# Editing a minibinder against a LysR family regulator

The target was a LysR family transcriptional regulator from Alphaproteobacteria.

Target sequence: MSPVVLKGVTLRGLEVFETLARTGSVAATAADLGMSAPAVSQQMKNLSTALGVDLVDASRRPMVVTPAGRLFLVKAKEALRALRAGQRDLKALDLSDMESLSLGVIEDFENEVTPLLATRLAEAMSQCAFVLQTGASHVLQARIAARELDMVICAAGDVAPRGTIALPLLDDPYILAVPKGVSVSRGLASLSDLPFLRRDLDQVMGQQIEAYLERAGQTPPRRFEMDSNQSISALVAAGTGWTITTALSLARAGRFASGIEAHPLPGEAMARQIVLYATSDWAGGIPDQISDLARELIGLHFTDPGLEQMPWLGSQFRVL

Starting binder: ERLLTRMEMLEFMFEQLKELKRQGRYTEDIFYGLVDKLAEERETGKRYTESDVRRFIEELLAR

Folding the sequences together gives this model.
Amino acid sequence: MSPVVLKGVTLRGLEVFETLARTGSVAATAADLGMSAPAVSQQMKNLSTALGVDLVDASRRPMVVTPAGRLFLVKAKEALRALRAGQRDLKALDLSDMESLSLGVIEDFENEVTPLLATRLAEAMSQCAFVLQTGASHVLQARIAARELDMVICAAGDVAPRGTIALPLLDDPYILAVPKGVSVSRGLASLSDLPFLRRDLDQVMGQQIEAYLERAGQTPPRRFEMDSNQSISALVAAGTGWTITTALSLARAGRFASGIEAHPLPGEAMARQIVLYATSDWAGGIPDQISDLARELIGLHFTDPGLEQMPWLGSQFRVL
Amino acid sequence: ERLLTRMEMLEFMFEQLKELKRQGRYTEDIFYGLVDKLAEERETGKRYTESDVRRFIEELLAR
Repeated sequence: MSPVVLKGVTLRGLEVFETLARTGSVAATAADLGMSAPAVSQQMKNLSTALGVDLVDASRRPMVVTPAGRLFLVKAKEALRALRAGQRDLKALDLSDMESLSLGVIEDFENEVTPLLATRLAEAMSQCAFVLQTGASHVLQARIAARELDMVICAAGDVAPRGTIALPLLDDPYILAVPKGVSVSRGLASLSDLPFLRRDLDQVMGQQIEAYLERAGQTPPRRFEMDSNQSISALVAAGTGWTITTALSLARAGRFASGIEAHPLPGEAMARQIVLYATSDWAGGIPDQISDLARELIGLHFTDPGLEQMPWLGSQFRVL
Repeated sequence: ERLLTRMEMLEFMFEQLKELKRQGRYTEDIFYGLVDKLAEERETGKRYTESDVRRFIEELLAR
């Protein structure tokens, strides 16, 4: 088997291409990679020349990836990921030497996944000082961007926090939650006589739910806004209102679960993704190992039981 | 004195809880106690006045 990397195809060229494809801007790419704008442009010119195709359309603002570029980008990303994983594996020769780890996790996991994850990490890293925090996704994302946390497990935002890598953990579908015995045969129209229980708009979930309602042409009165999953679950179970939530959030309804019926979201399907973000400077394989453990715990405590209770979720509620 | 609709009871409950929060007198026990009354209303068809809801709150505060 021949080596397949052509003369003129370099790791730096691939990194420039990957970043430029994301940002659409030579200036933004230069800033992200600590390079000059002329150096970014030269790297792209060299790469296109080596491959014999144009990878980006430089006549557009923002710059767009060509069809040939999209094809190559898939393989470029795979190659860079493999090399980054190899580098991390070489650095992660002894986890017991770690001195500290600060991890933020969304509240959805706090009763099962977070404590078990902490226990398993403490066993693997016997000399490490752990700091575990729970919080809302937007708070955790801000903290890792500020380097106040080493890793976070949270809902994905539109843009990954600066200087991080993203490891997807879970597809978490949005669902309709109504009081037991309430019909939804006409979708949301069946619920016009019940109050809608809104999520706090400071939460990513609340913002996404409001966007869905707008697309569906629905404007329920903004009378009942809440920031607690338990409070919303209690009111739904009491028969006083309905809400839109996720499969993960419903799994935490606790003693209120028996009073709630869950249905597919009427119209378009919608989901959030739960992701581990880590700073990009970790020793090899550590974020992947933590992600694999988190995936295992999420499977055991959330997706397996959730699919038993709501089989209609199928592949929508899935560890990644 | 007028009986509240289910929507009006929920609205009034939220107004009262918001005021308790401002006064520093809110607890989750008060919230869940009122939710129990909403569940009872649904099951029995029994309806309440604003005075009834205020009485429930005073009883819950006295615990």

Every structure and effect on binding described here was predicted by computer rather than measured.

## Round 1: Arg6Thr + Glu11Val + Met13Ile

In the binder's first helix, Glu11 formed a salt bridge with target Arg223 and lay against target Phe224, while Arg6 and Met13 only grazed the surface. The variant showed poorer predicted binding than the starting design, which remained the reference.

It could not be placed reliably on the target. Losing the salt bridge was a plausible cause, although that edit was not tested alone.

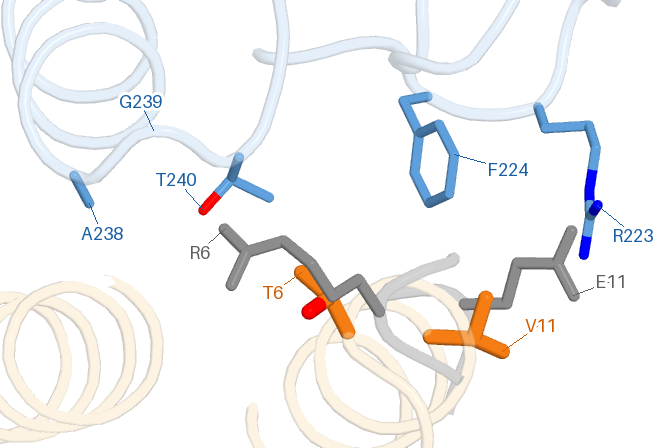
Glu11Val and Arg6Thr, with old side chains in gray, new ones in orange, and target Arg223, Phe224 and Thr240 in blue. Dashes in these pictures mark polar contacts in a single prediction; a bond that most other predictions lack is treated as absent in the text.

## Round 2: Met7Arg + Glu11Lys + Leu38Arg

Met7 rested on target Pro195 and Phe224, Glu11 paired with target Arg223, and Leu38, in the second helix, met target Thr240. Predicted affinity worsened sharply.

No dependable binding arrangement emerged. Charges in place of nonpolar contacts may have hurt, as may a lysine facing a positively charged arginine.

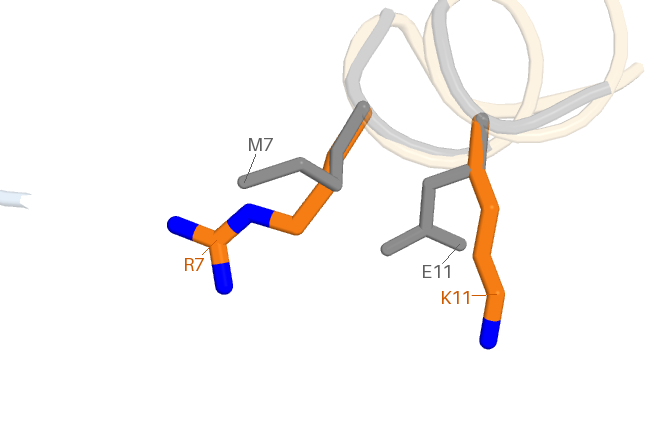
Met7Arg and Glu11Lys, with the old binder overlaid on the new pose and no target residue near enough to draw.

## Round 3: Tyr32Phe + Leu38Ile + Ala39Gly

Along the second helix, Tyr32 touched target Ala234 and Phe256, Leu38 target Thr240, and Ala39 target Ala238. With these edits, the modelled complex seemed about as tightly bound, and the reference stayed.

Ile38 and Gly39 nearly lost contact, but Phe32 added target Gln230 and Ser231, and binder Asp36 gained a salt bridge to target Arg255. Gains may have offset losses.

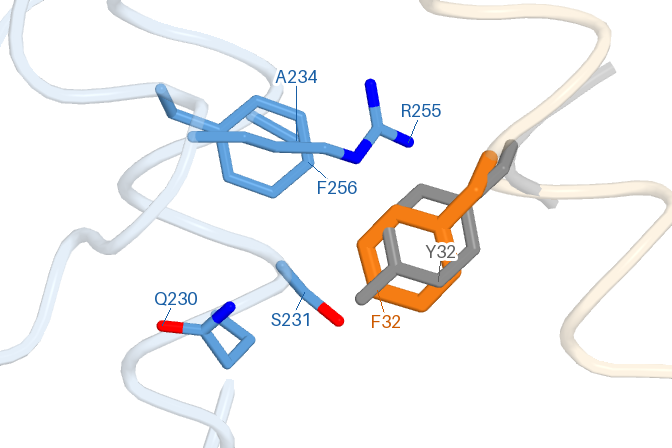
Tyr32Phe with target Gln230, Ser231, Ala234, Arg255 and Phe256.

## Round 4: Phe31Ser

The ring of Phe31, in the second helix, sat against target Met226, Ser231 and Leu235. The Phe31Ser variant showed much poorer predicted binding.

The binder's position became uncertain. A small, polar serine probably could not cover this largely hydrophobic patch.

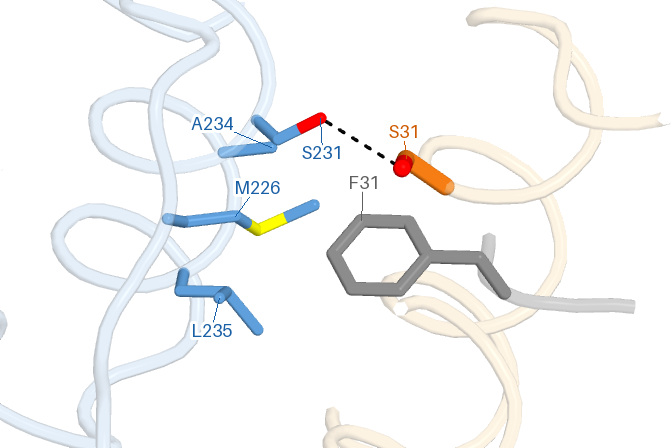
Phe31Ser with target Met226, Ser231, Ala234 and Leu235.

## Round 5: Phe31Val + Leu38Ile + Arg42Tyr

Phe31 covered that same patch, while farther along the helix Leu38 and Arg42 met target Thr240 and Gly239, respectively. Computed affinity fell steeply.

There was no trustworthy pose to inspect. Valine is hydrophobic but perhaps too short to replace the ring, though the other edits could have contributed.

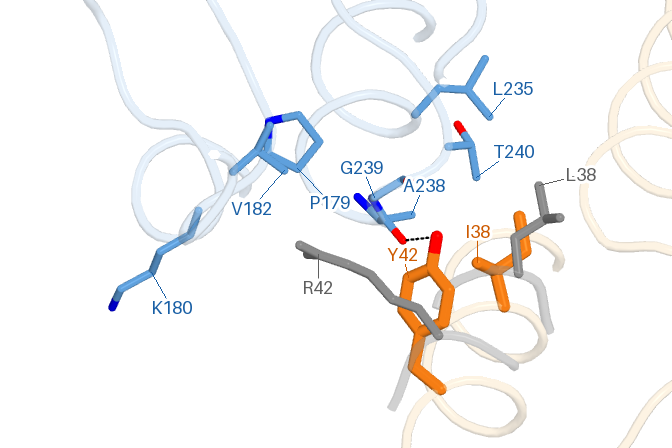
Arg42Tyr and Leu38Ile with target Lys180, Ala238, Gly239 and Thr240.

## Round 6: Phe31Gln

Glutamine replaced the ring lying on target Met226, Ser231 and Leu235. With Phe31Gln, the modelled complex seemed far more loosely bound.

The binder found no convincing placement. Glutamine is longer than serine, so reach without a broad nonpolar face was apparently insufficient.

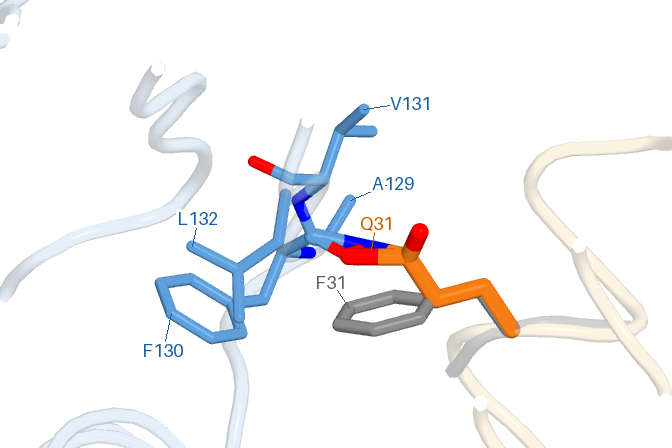
Phe31Gln, with the old binder overlaid on the new pose, beside target Ala129, Phe130, Val131 and Leu132.

## Round 7: Met7Tyr

Met7 leaned on the target loop residues Pro195 and Phe224. The Met7Tyr variant showed better predicted binding and became the reference.

Tyr7 kept those contacts and also reached target Arg223, although that contact did not persist in later models. A flat aromatic ring likely suited the proline and phenylalanine better than flexible methionine did.

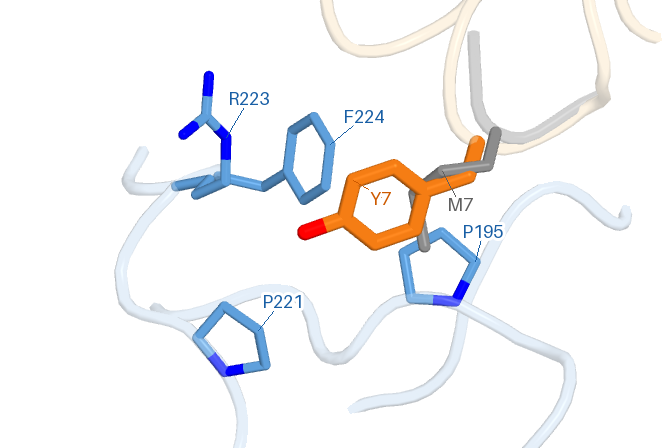
Met7Tyr with target Pro195, Pro221, Arg223 and Phe224.

## Round 8: Tyr32Phe

This edit removed the hydroxyl from a ring touching target Ala234 and Phe256. Predicted affinity was roughly maintained, and the reference kept Tyr32.

Phe32 held the same partners and added target Gln230, suggesting that the hydroxyl contributed little.

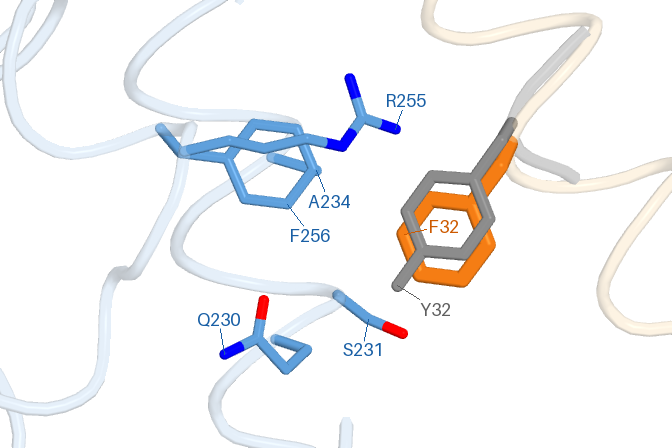
Tyr32Phe with target Gln230, Ala234 and Phe256.

## Round 9: Arg42Asn

In the reference, Arg42 touched target Gly239 and hydrogen-bonded to the backbone of target Lys180. With Arg42Asn, the modelled complex seemed more tightly bound, and the edit was carried forward.

Asn42 hydrogen-bonded to target Thr240 and the backbone of target Ala238 and Gly239. Its short amide, both donor and acceptor, probably fitted well where this target helix ran into a loop. Meanwhile, binder Leu10 took over contact with target Thr240 from binder Leu38.

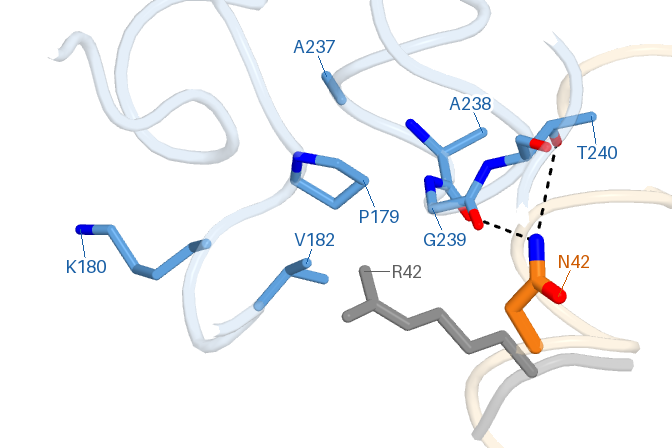
Arg42Asn with target Lys180, Ala238, Gly239 and Thr240.

## Round 10: Leu10Lys + Val35Phe + Leu38Ala

Leu10, in the first helix, nestled among target Pro195, Phe224, Leu235 and Thr240. Val35 met target Ala234 and Leu235, and Leu38 made only glancing contact. The variant showed far poorer predicted binding.

Its placement was unreliable. Burying a charge at position 10 or crowding position 35 could each explain this.

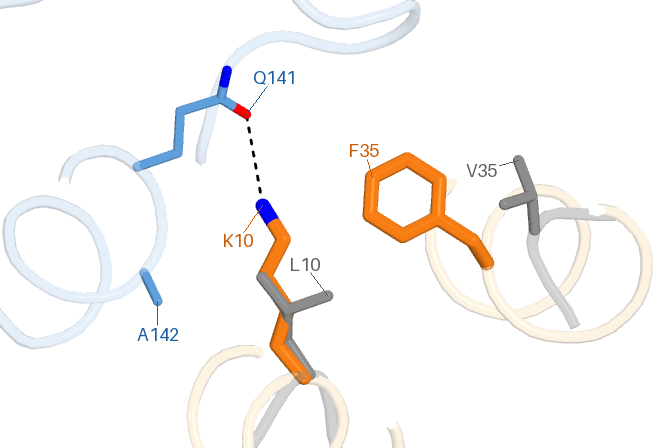
Leu10Lys and Val35Phe, with the old binder overlaid on the new pose, beside target Gln141 and Ala142.

## Round 11: Glu11Asp + Phe31Tyr + Asn42Gln

Glu11 paired with target Arg223, Phe31 covered the patch around target Met226, and Asn42 hydrogen-bonded around target Gly239. Expected affinity worsened greatly.

Asp11 lost the salt bridge and Gln42 the hydrogen bonds. Tyr31 kept its packing and added a hydrogen bond to the backbone of target Ser231. The lost polar contacts may have outweighed that gain, but no single edit could be blamed.

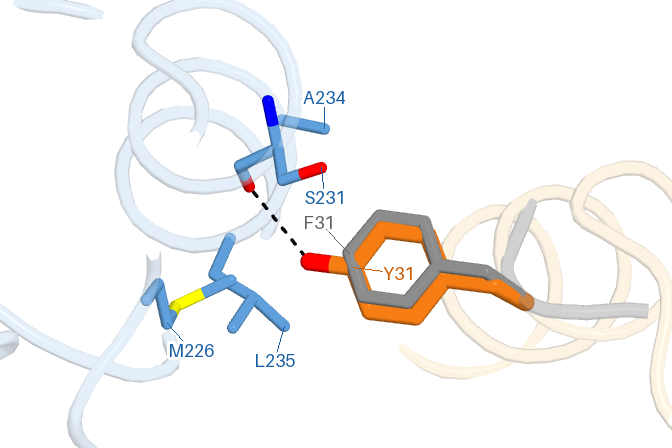
Phe31Tyr with target Met226, Ser231, Ala234 and Leu235.

## Round 12: Arg6Trp + Leu10Val + Asn42Ser

Arg6 brushed target Leu194 and Thr240, Leu10 filled the space by target Phe224 and Leu235, and Asn42 bonded to target Ala238 through Thr240. With these edits, the modelled complex seemed much more loosely bound.

No clear pose resulted. Shorter side chains at 10 and 42 may have fallen short of their partners, and the effect of the bulky Trp6 could not be separated.

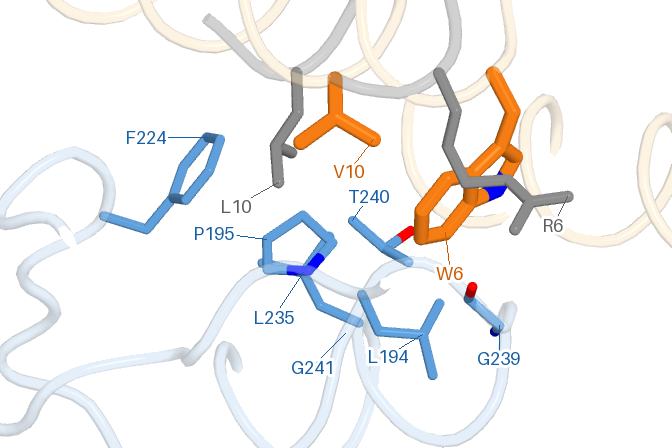
Leu10Val and Arg6Trp with target Leu194, Pro195, Phe224, Leu235 and Thr240.

## Round 13: Asn42Tyr

A large ring replaced the amide that hydrogen-bonded to target Ala238, Gly239 and Thr240. The Asn42Tyr variant showed poorer predicted binding.

Tyr42 lay against target Pro179, Ala238 and Gly239 and hydrogen-bonded to the backbone of target Lys180, the bond arginine had made. Binder Arg6 gained a hydrogen bond to the target Gly239 backbone, while binder Val35 lost target Leu235. The new contacts apparently did not make up for asparagine's close fit.

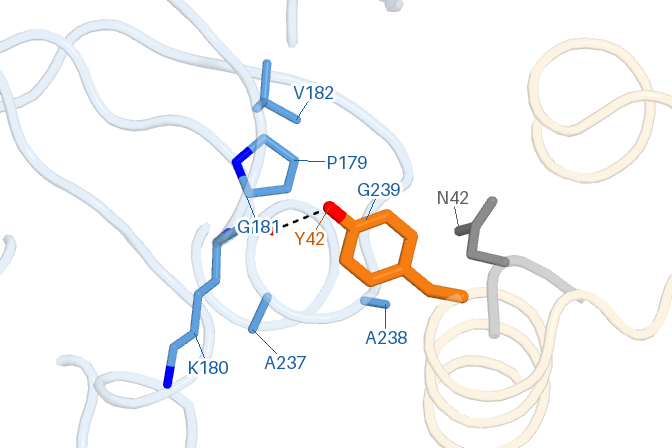
Asn42Tyr with target Pro179, Lys180, Ala238 and Gly239.

## Round 14: Tyr7Trp + Tyr32Phe + Ala39Gly

Tyr7 rested on target Pro195 and Phe224, Tyr32 on target Ala234 and Phe256, and Ala39 on target Ala238. Predicted affinity dropped sharply.

Trp7 added target Pro221, Phe32 kept its partners, and Gly39 almost lost contact. Since Tyr32Phe alone had been neutral, the tryptophan or the glycine was the likelier cause.

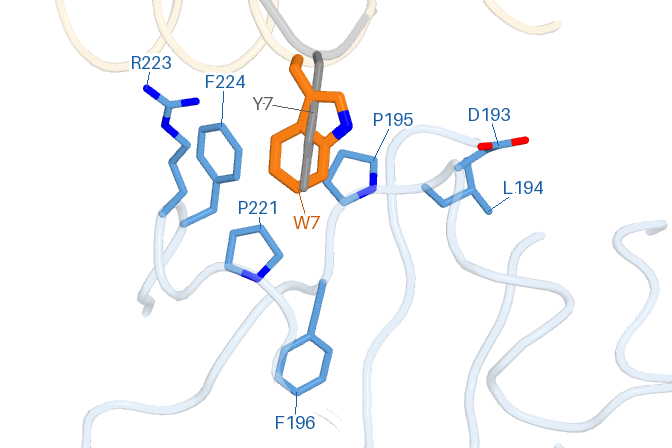
Tyr7Trp with target Pro195, Pro221, Arg223 and Phe224.

## Round 15: Met9Val + Leu10Trp + Glu11Asp

Met9 had no lasting target contact, Leu10 touched target Pro195, Phe224, Leu235 and Thr240, and Glu11 paired with target Arg223. With these edits, the modelled complex seemed more tightly bound, and this design became the reference.

Trp10 kept leucine's partners and added target Met226, while Val9 still made no consistent contact. Asp11 retained the salt bridge this time, and binder Glu15 also paired with target Arg223. Binder Phe14 and Val35 lost target Leu235, and Asn42 traded its hydrogen bond to target Ala238 for packing. Broader hydrophobic coverage and extra charge pairing plausibly helped, but the edits were not separated.

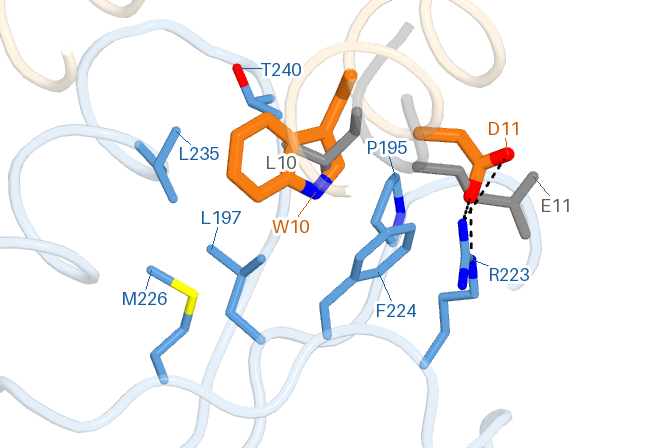
Leu10Trp and Glu11Asp with target Pro195, Arg223, Phe224, Met226 and Leu235.

## Round 16: Ala39Gly

This edit removed the methyl group resting on target Ala238. The Ala39Gly variant showed much poorer predicted binding and was not kept.

The binder could no longer be placed with confidence. Glycine both removes packing surface and tends to destabilize helices. Its tolerance in round 3 may have reflected compensating contacts in that earlier design.

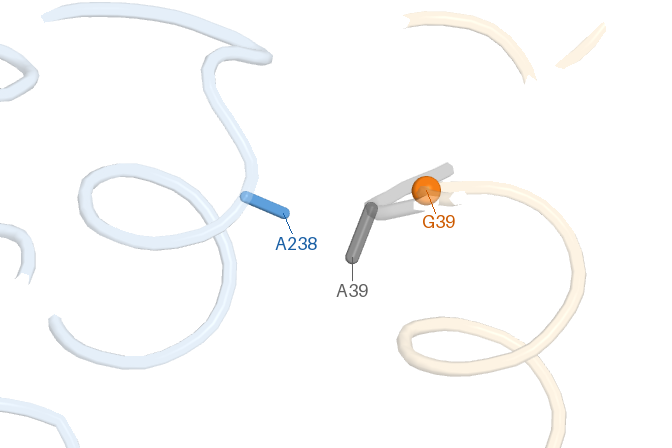
Ala39Gly with target Ala238.

## What this target wants from a binder

The best design came from round 15 and was predicted to bind far better than the start. It carried Met7Tyr + Met9Val + Leu10Trp + Glu11Asp + Arg42Asn.

Final binder: ERLLTRYEVWDFMFEQLKELKRQGRYTEDIFYGLVDKLAEENETGKRYTESDVRRFIEELLAR

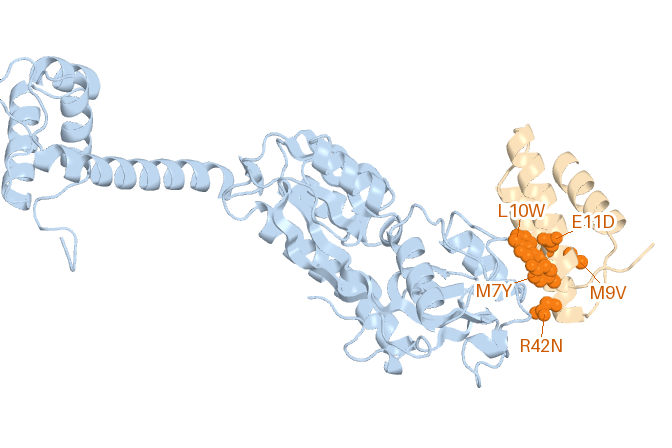
The final complex, with the target in pale blue, the binder in pale orange, and side chains that differ from the start as orange spheres.

The predictions favored aromatic side chains over the target's hydrophobic surface: binder Tyr7, Trp10 and Phe14 around target Phe224, and binder Phe31 on target Met226 and Leu235. Either tyrosine or phenylalanine served at position 32, against target Phe256. Beside this core, the best design set acidic residues at 11 and 15 against target Arg223.

Along the second helix, the predictions favored compact residues, with binder Val35 and Ala39 facing target Ala234 and Ala238. Asparagine beat arginine and tyrosine at 42, although in the final model its clear contact was packing against target Ala238, with binder Arg6 hydrogen-bonding to the target Gly239 backbone.

Single edits argued against serine or glutamine at 31 and, in the final design, glycine at 39. Positive charges at 7, 10, 11 and 38 also looked best avoided, though that evidence came only from combined edits.